Designing an antibody against diphthamide biosynthesis protein 3

How does an antibody grip a surface where acidic side chains lie among hydrophobic ones? Covering nonpolar atoms is generally favorable, but burying a carboxylate without a polar partner is costly. This site on diphthamide biosynthesis protein 3 from Trypanosomatidae poses that problem for an antibody Fv. All structures and outcomes here are computed, and real binding may differ.

Target sequence: MEEFHYEEVQLSEMTLEDGVLRFPCPCGDLFELLLEDFISGSDVAQCPTCSLTIKVLFSKEEKNHFLALNTVGDVCAAAA

Starting design: VH: QITLKESGPTLVKPTQTLTLTCTVSGFSLTDYHVHWIRQPPGKALEWLGVIYSNDYLRVNAAFMSRLTITKDNSKNQVVLTMNNMDPVDTATYYCARYDHPRRSLDYWGQGTLVTVSS VL: DIQMTQSPSSLSASVGDRVTITCKASQDIRYVLAWYQQKPGKAPKLLIYDASNRFTGVPDRFSGSGYGTDFTFTISSLQPEDIATYFCQQLFRAPWTFGQGTKLEIK

Co-folded model of the target and the binder:
């Protein structure tokens, strides 16, 4: 719907902690994207304080590699 | 109208493979994830696994060696396959739709009781 | 794995009473918690998502609150049709575990 993002950020620049991907917001808070939302197909992180958003950039291979490292004991099936 | 319905055998012998089919209507499997959950008689619900709209598969580690989930988007079917069934696997098996914006299982099938015994 | 512990395991209440059920998570799950109602022999029905939001068509007497590890589900004025088992489920991190349930009876 809305296509305005404060910034586009590579997945490698995000910090994952306790199931939440984070990146610094200019307001002093953090942009946040829940890991499960990311797995489900979301690529937008939002700041809870100022409501700015960033778009998270990644290739399919980068996302698959990231999930393999961070979902130990889980199995992801990619499309053939 | 959103519906899910589980179908398959209701009686399975120990060591056999269980195959259950969840047939969905009112939504596309390319838009929603489908979970499998079971409930042993009188016990708590147990999450088994999920197949995502983009075909990613995640399975509860307790079942990873013997359980898989596949789907056919064009047939509106999600299939649970579970090898080496044991009497402790006796349960009602449900498929349920995951709604990403609401982070919840918003519609469930009626469930099918699978009994594992000789 | 994140364990979900419900209290009480069962309770009896009168029509019109305020009923409170709690879930405690073994780890921080933020607000990512759902509450379900399951009547005997039926599949669960979604009542509350993201700790506090009522699902479509759910009566106003049902509510939820909490953040982090401690969550509360409330029925403000118990009705006869509310006899059921109530479950919480965390959906923050797989495996998406359920609480053991609270059986609610009317007496």

H: and L: mark the antibody's heavy and light chains, each numbered sequentially, and target residues have no prefix. Each variant is built from and compared with the template, the best design so far.

What happens with the swaps H:Tyr52Phe, H:Arg103Asn and L:Arg30Pro? They are predicted to impair binding, and the variant cannot be placed reliably on the target. In the template, H:Tyr52 hydrogen-bonds to Glu36, while H:Arg103 and L:Arg30 form salt bridges with Asp37 and Glu32, respectively. Depriving these carboxylates of their partners is a plausible cause.

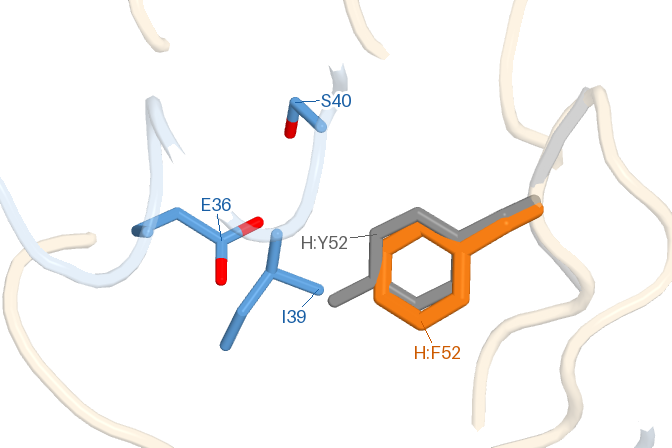
H:Tyr52Phe overlaid on the template pose, with the old side chain gray, the new one orange, and target residues Glu36, Ile39 and Ser40 blue. The close-ups each come from a single predicted structure, whose polar contacts are dashed; the text counts only contacts that most of the models share.

How do H:His33Asn, H:Leu57Lys and H:Val59Tyr fare? This combination is expected to impair binding, with no dependable structure. H:Leu57 and H:Val59 only graze the target's C-terminal strand, whereas H:His33 hydrogen-bonds to Ser40, so losing the histidine may matter most.

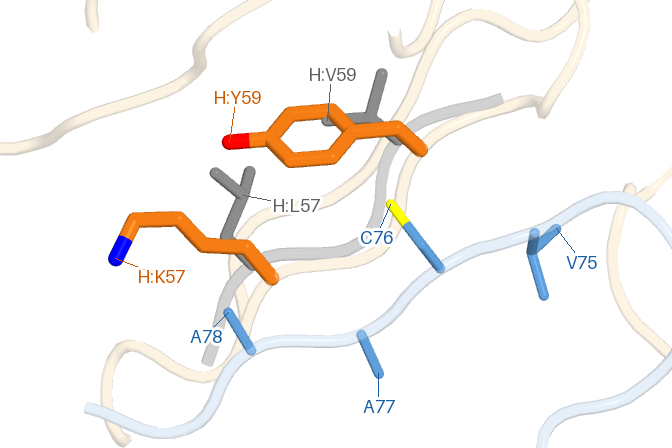
H:Leu57Lys and H:Val59Tyr beside Val75, Cys76, Ala77 and Ala78.

What about H:Tyr52Trp with L:Trp96Lys? The pair is predicted to impair binding and leaves the pose uncertain. Both original residues meet Glu36, the tyrosine through a hydrogen bond and the tryptophan through packing. A bulkier ring and a flexible cation may fit poorly around it.

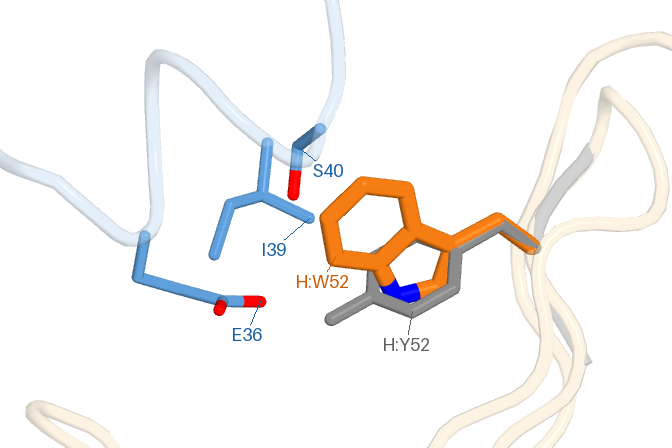
H:Tyr52Trp overlaid on the template pose near Glu36, Ile39 and Ser40.

What follows from H:Arg58Leu and L:Trp96Phe? They are predicted to improve binding greatly, and this variant becomes the template. In CDR-H2, H:Arg58 gives up a salt bridge with Glu36, and the leucine rests against Ala77. The smaller ring of L:Phe96 still meets Glu36. Nonpolar contact with the strand may be worth more than the ion pair, though neither swap is tested alone.

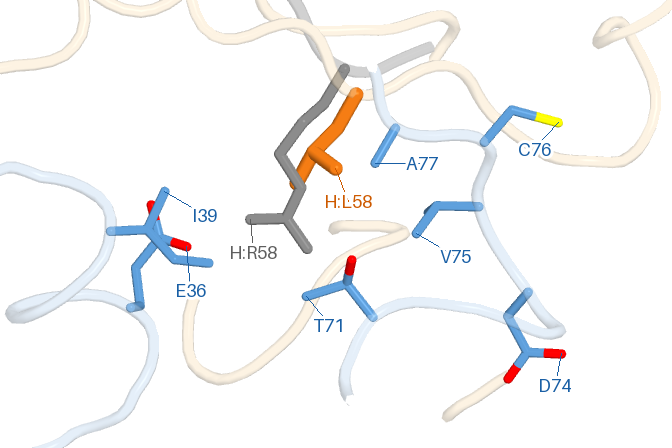
H:Arg58Leu with Glu36, Ile39, Val75 and Ala77.

Where do H:Tyr56Lys, H:Val59Tyr and H:His100Lys lead? They are expected to impair binding severely, and no reliable complex emerges. H:Tyr56 lies against Ile39, Leu67 and Ala77 through Ala79, a nonpolar patch that probably suits lysine poorly. The hydrogen bond from H:His100 to Asp37 is also at risk.

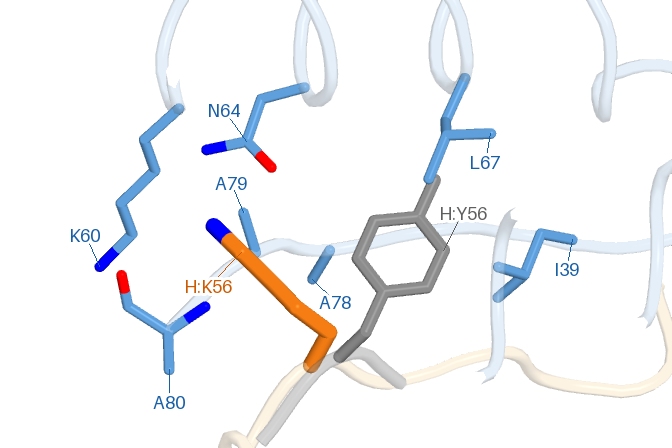
H:Tyr56Lys overlaid on the template pose near Ile39, Leu67 and Ala78.

What is the effect of H:Leu57Ile and L:Phe96Arg? Predicted binding is impaired. The isoleucine keeps the backbone hydrogen bond to Ala78, and the arginine forms a salt bridge with Glu36, but H:Trp47 loses contact with Val75. The new ion pair may not repay the cost of desolvating it and removing the ring.

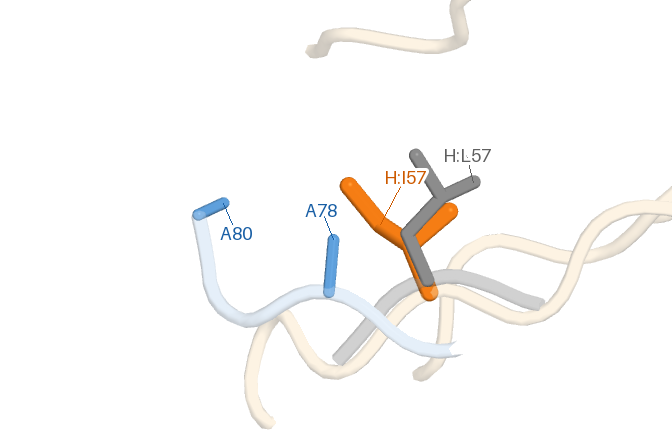
H:Leu57Ile beside Ala78 and Ala80.

How does H:Tyr56Trp with L:Arg30Met compare? It is predicted to impair binding. The tryptophan covers the tyrosine's patch and reaches Asn64, while L:Met30 and H:Arg103 both settle against Leu34. Losing the salt bridge from L:Arg30 to Glu32 may outweigh these gains, even though a like charge near Arg22 is also removed.

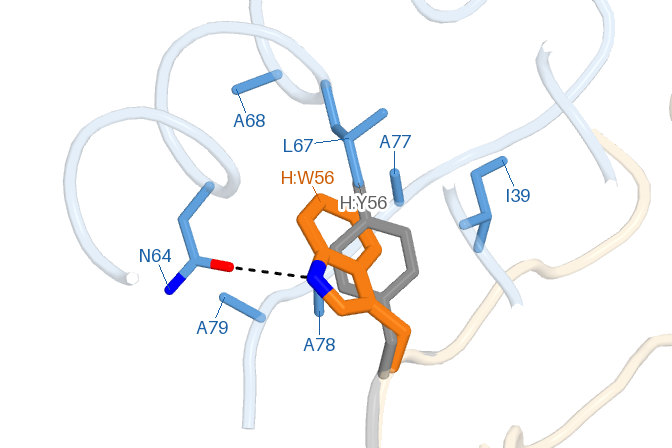
H:Tyr56Trp among Ile39, Asn64, Leu67 and Ala78.

What comes of H:His33Asp, H:Leu57Lys and L:Phe96Trp? Binding is expected to be greatly impaired, and the new contacts cannot be trusted. Aspartate replaces the histidine that bonds to Ser40 and brings negative charge toward an acidic helix, a likely liability.

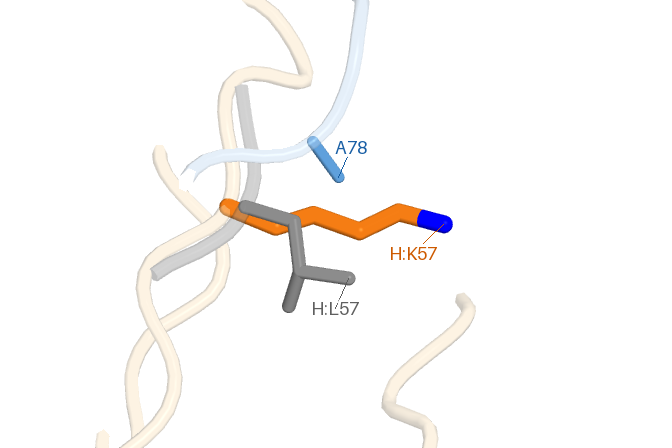
H:Leu57Lys next to Ala78.

And H:His33Leu, H:Val59Leu and L:Phe92Leu? These are predicted to impair binding sharply, leaving no credible pose. Leucine cannot reproduce the side-chain hydrogen bond from H:His33 to Ser40, which may contribute. The ring of L:Phe92, which covers Asp18, Gly19 and Val20, is removed at the same time.

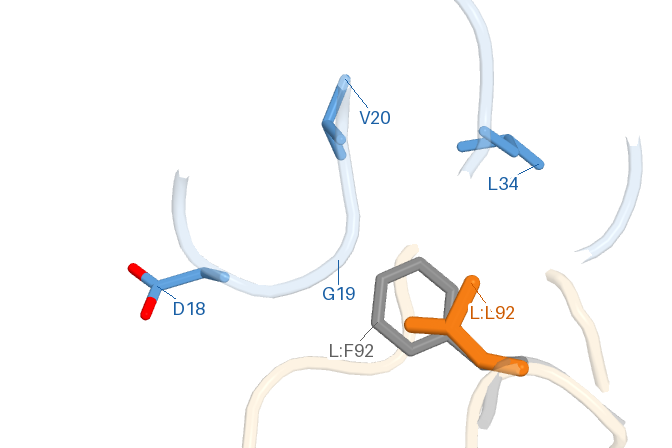
L:Phe92Leu overlaid on the template pose near Asp18, Gly19, Val20 and Leu34.

What do H:Asn54Asp, H:His100Gln and L:Phe92Leu do? Together they are predicted to improve binding, and all three pass into the template. In CDR-H3, glutamine preserves the hydrogen bond to Asp37 and the contact with Ser40, and H:Arg103 gains packing against Leu34. H:Asp54 and L:Leu92 only skim the target, and H:Trp47 leaves Val75, so the contacts do not clearly explain the gain.

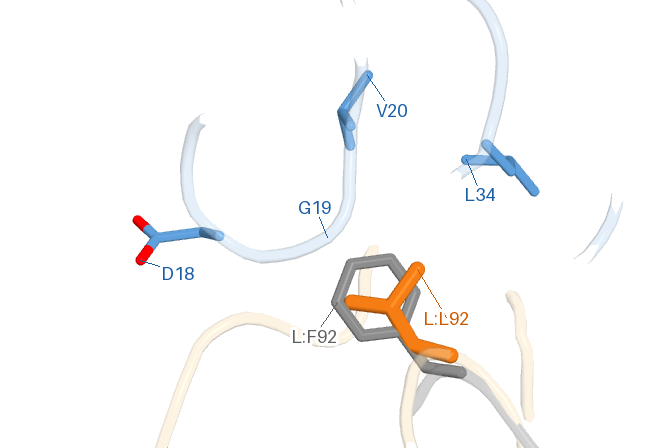
L:Phe92Leu with Asp18, Gly19, Val20 and Leu34.

How does the template respond to H:Tyr52Thr, H:Tyr56Trp and H:Leu58Phe? Modelled binding is heavily impaired, with no settled pose. Threonine is probably too short to reach Glu36 and Ile39 as H:Tyr52 does, and the two larger side chains may crowd the area around Ala77.

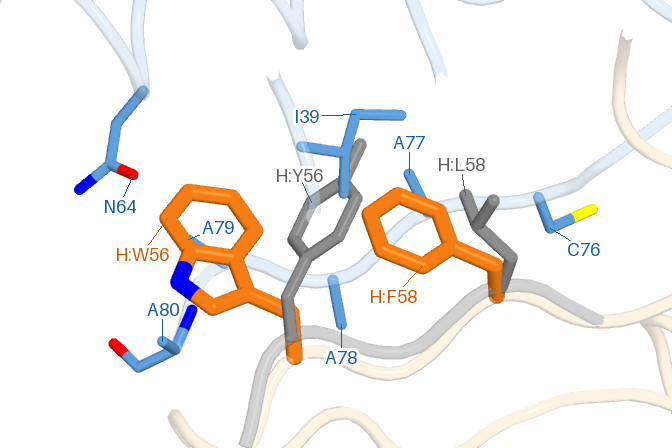
H:Tyr56Trp and H:Leu58Phe overlaid on the template pose near Ile39, Asn64 and Ala77.

What results from H:Tyr56Lys and H:Leu57Lys? They are predicted to impair binding greatly, and the complex is poorly defined. H:Leu57 bonds to Ala78 through its backbone, which lysine could also do. The loss of the H:Tyr56 ring from its hydrophobic patch is therefore the likelier cause.

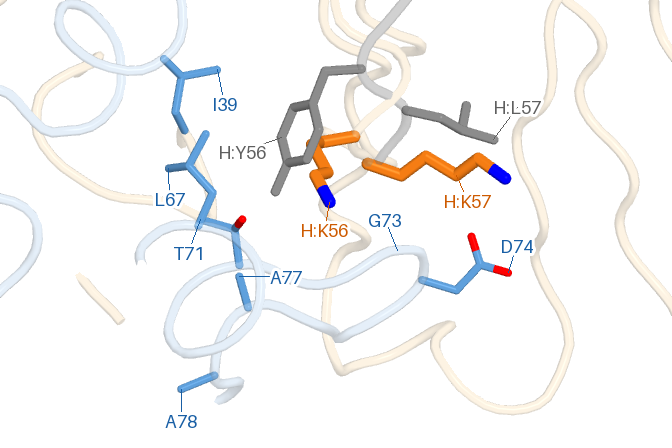
H:Tyr56Lys and H:Leu57Lys with Ile39, Leu67, Ala77 and Ala78.

What about H:Tyr56Phe, L:Arg30Met and L:Tyr31Leu? The set is expected to impair binding. Phenylalanine retains the tyrosine's packing, but in CDR-L1 methionine trades the Glu32 salt bridge for contact with Leu34, and L:Leu31 makes no lasting contact. Although L:Leu92 also gains packing against Leu34, the result again suggests that Glu32 prefers a charged partner.

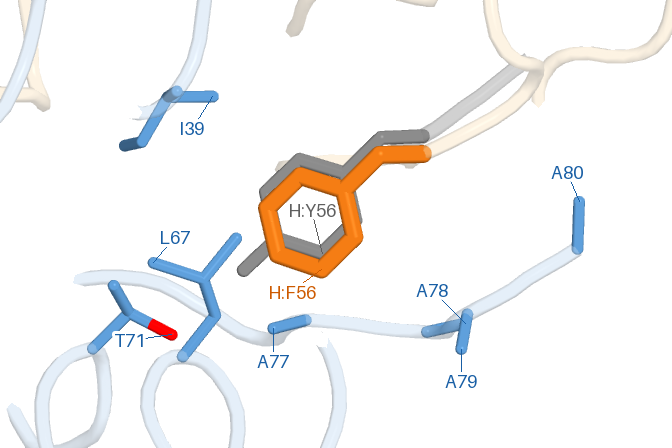
H:Tyr56Phe among Ile39, Leu67, Thr71 and Ala78.

How do H:Asp54Val and L:Pro95Leu perform? They are predicted to impair binding. The valine only brushes Ile39, and the leucine touches Asp74 where proline covers both Asp74 and Val75. Proline may also hold CDR-L3 in shape, but the heavy chain gains contacts with Val75 and Ala80, so the explanation is incomplete.

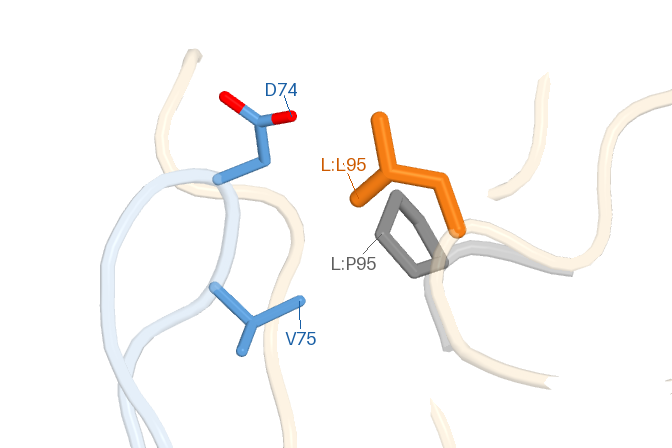
L:Pro95Leu beside Asp74 and Val75.

What happens with H:Leu57Lys, H:Val59Tyr and L:Leu92Phe? This variant is predicted to improve binding and becomes the template. The restored phenylalanine again covers Asp18, Gly19 and Val20, and H:Tyr52 gains contact with Ser40. H:Lys57 and H:Tyr59 keep the backbone hydrogen bonds to Ala78 and Cys76, which suggests that earlier variants carrying them suffered from their other swaps.

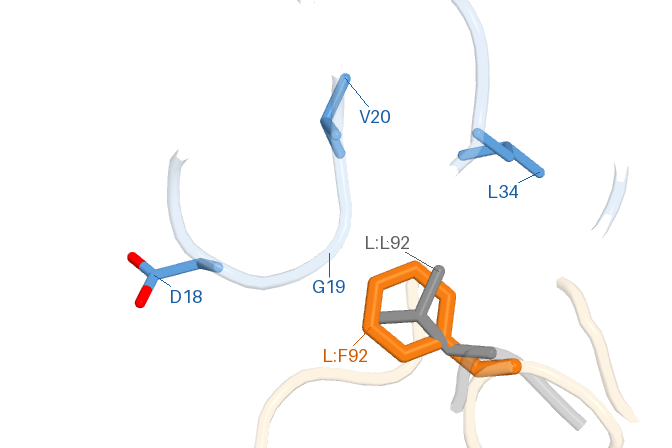
L:Leu92Phe with Asp18, Gly19, Val20 and Leu34.

Where do H:Asp54Tyr, H:Asp55Val and L:Pro95His lead? They are expected to impair binding severely, and the antibody's placement becomes unreliable. In the template, H:Asp55 rests on Ala80 and L:Pro95 on Asp74 and Val75, so the swaps may disturb both ends of the target's C-terminal segment.

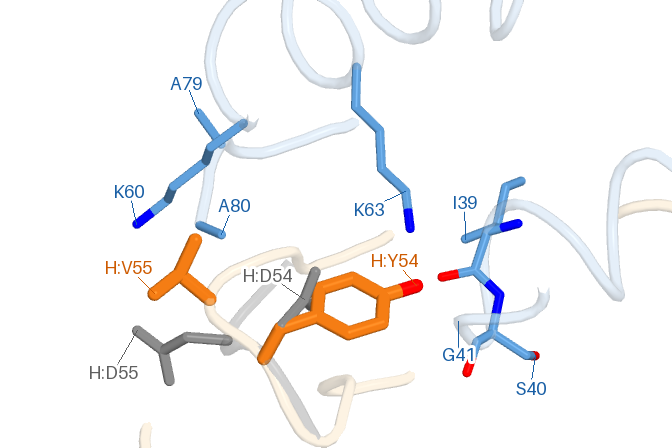
H:Asp54Tyr and H:Asp55Val overlaid on the template pose near Ile39, Lys63 and Ala80.

What is the effect of H:Tyr59Met, L:Phe92Arg and L:Ala94Trp? Predicted binding is greatly impaired. Methionine keeps the Cys76 backbone bond, arginine bonds to the Asp18 backbone, and tryptophan reaches Leu35, Ile39, Thr71, Asp74 and Val75. However, the L:Phe92 packing goes, H:His33 loses its Ser40 bond, H:Arg103 leaves Leu34, and L:Pro95 leaves Val75. The added bulk may displace more useful contacts than it creates.

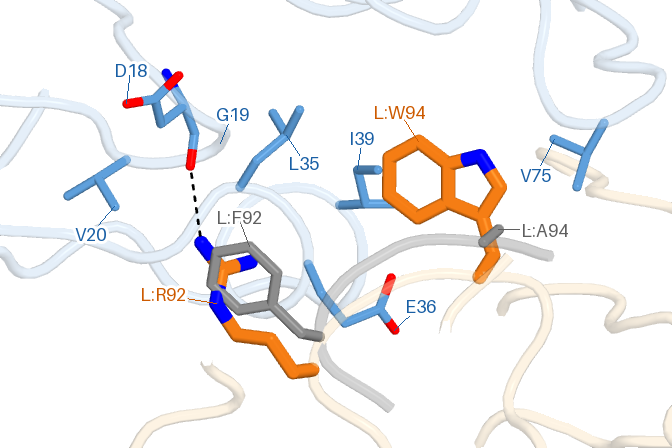
L:Phe92Arg and L:Ala94Trp with Asp18, Val20, Leu35, Ile39 and Val75.

How do H:Asp55Lys, H:Tyr56Val and L:Phe96Arg fare? They are predicted to impair binding strongly, without a trustworthy pose. Valine probably cannot span the H:Tyr56 patch, and it lacks the hydroxyl available for that residue's hydrogen bond to Thr71 in this template. The ring against Glu36 is lost too.

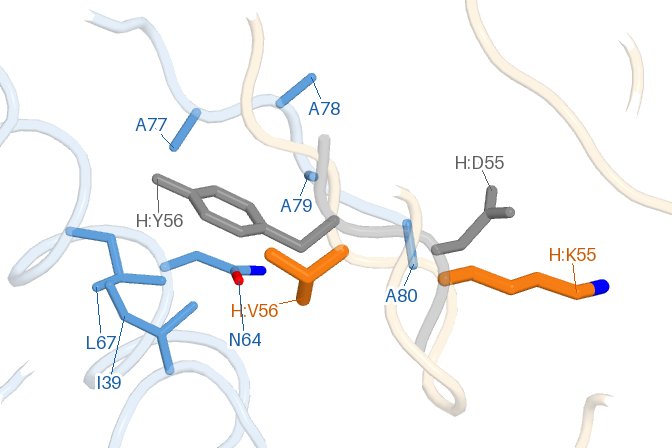
H:Tyr56Val and H:Asp55Lys with Ile39, Leu67, Ala78 and Ala80.

The best design overall carries H:Asn54Asp, H:Leu57Lys, H:Arg58Leu, H:Val59Tyr, H:His100Gln and L:Trp96Phe, which together are predicted to improve binding greatly over the start.

Final design: VH: QITLKESGPTLVKPTQTLTLTCTVSGFSLTDYHVHWIRQPPGKALEWLGVIYSDDYKLYNAAFMSRLTITKDNSKNQVVLTMNNMDPVDTATYYCARYDQPRRSLDYWGQGTLVTVSS VL: DIQMTQSPSSLSASVGDRVTITCKASQDIRYVLAWYQQKPGKAPKLLIYDASNRFTGVPDRFSGSGYGTDFTFTISSLQPEDIATYFCQQLFRAPFTFGQGTKLEIK

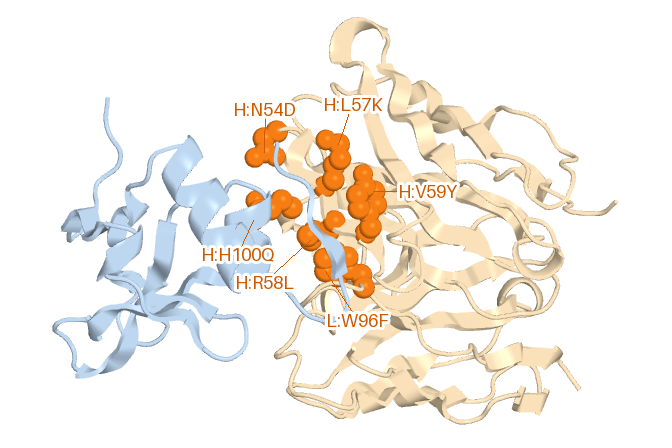
The final complex, with the target pale blue, the antibody pale orange and side chains that differ from the start as orange spheres.

The predictions favor a binder whose CDR-H2 runs along the target's C-terminal strand. H:57 and H:59 bond to Ala78 and Cys76 through the backbone and accept different side chains, while tyrosine at H:56 covers the patch formed by Ile39, Leu67 and the alanines. Leucine at H:58 against Ala77, paired with phenylalanine at L:96 against Glu36, gives the largest predicted gain. Phenylalanine at L:92 and proline at L:95 complete the packing, although leucine is tolerated at L:92.

Around that packing, the predictions favor well-placed polar partners: histidine at H:33 for Ser40, tyrosine at H:52 for Glu36, glutamine at H:100 and arginine at H:103 for Asp37, and arginine at L:30 for Glu32. They disfavor small or charged residues at H:56, cations at L:96, and added bulk that costs existing hydrogen bonds. Because every variant combines swaps, each preference for a single position remains an inference.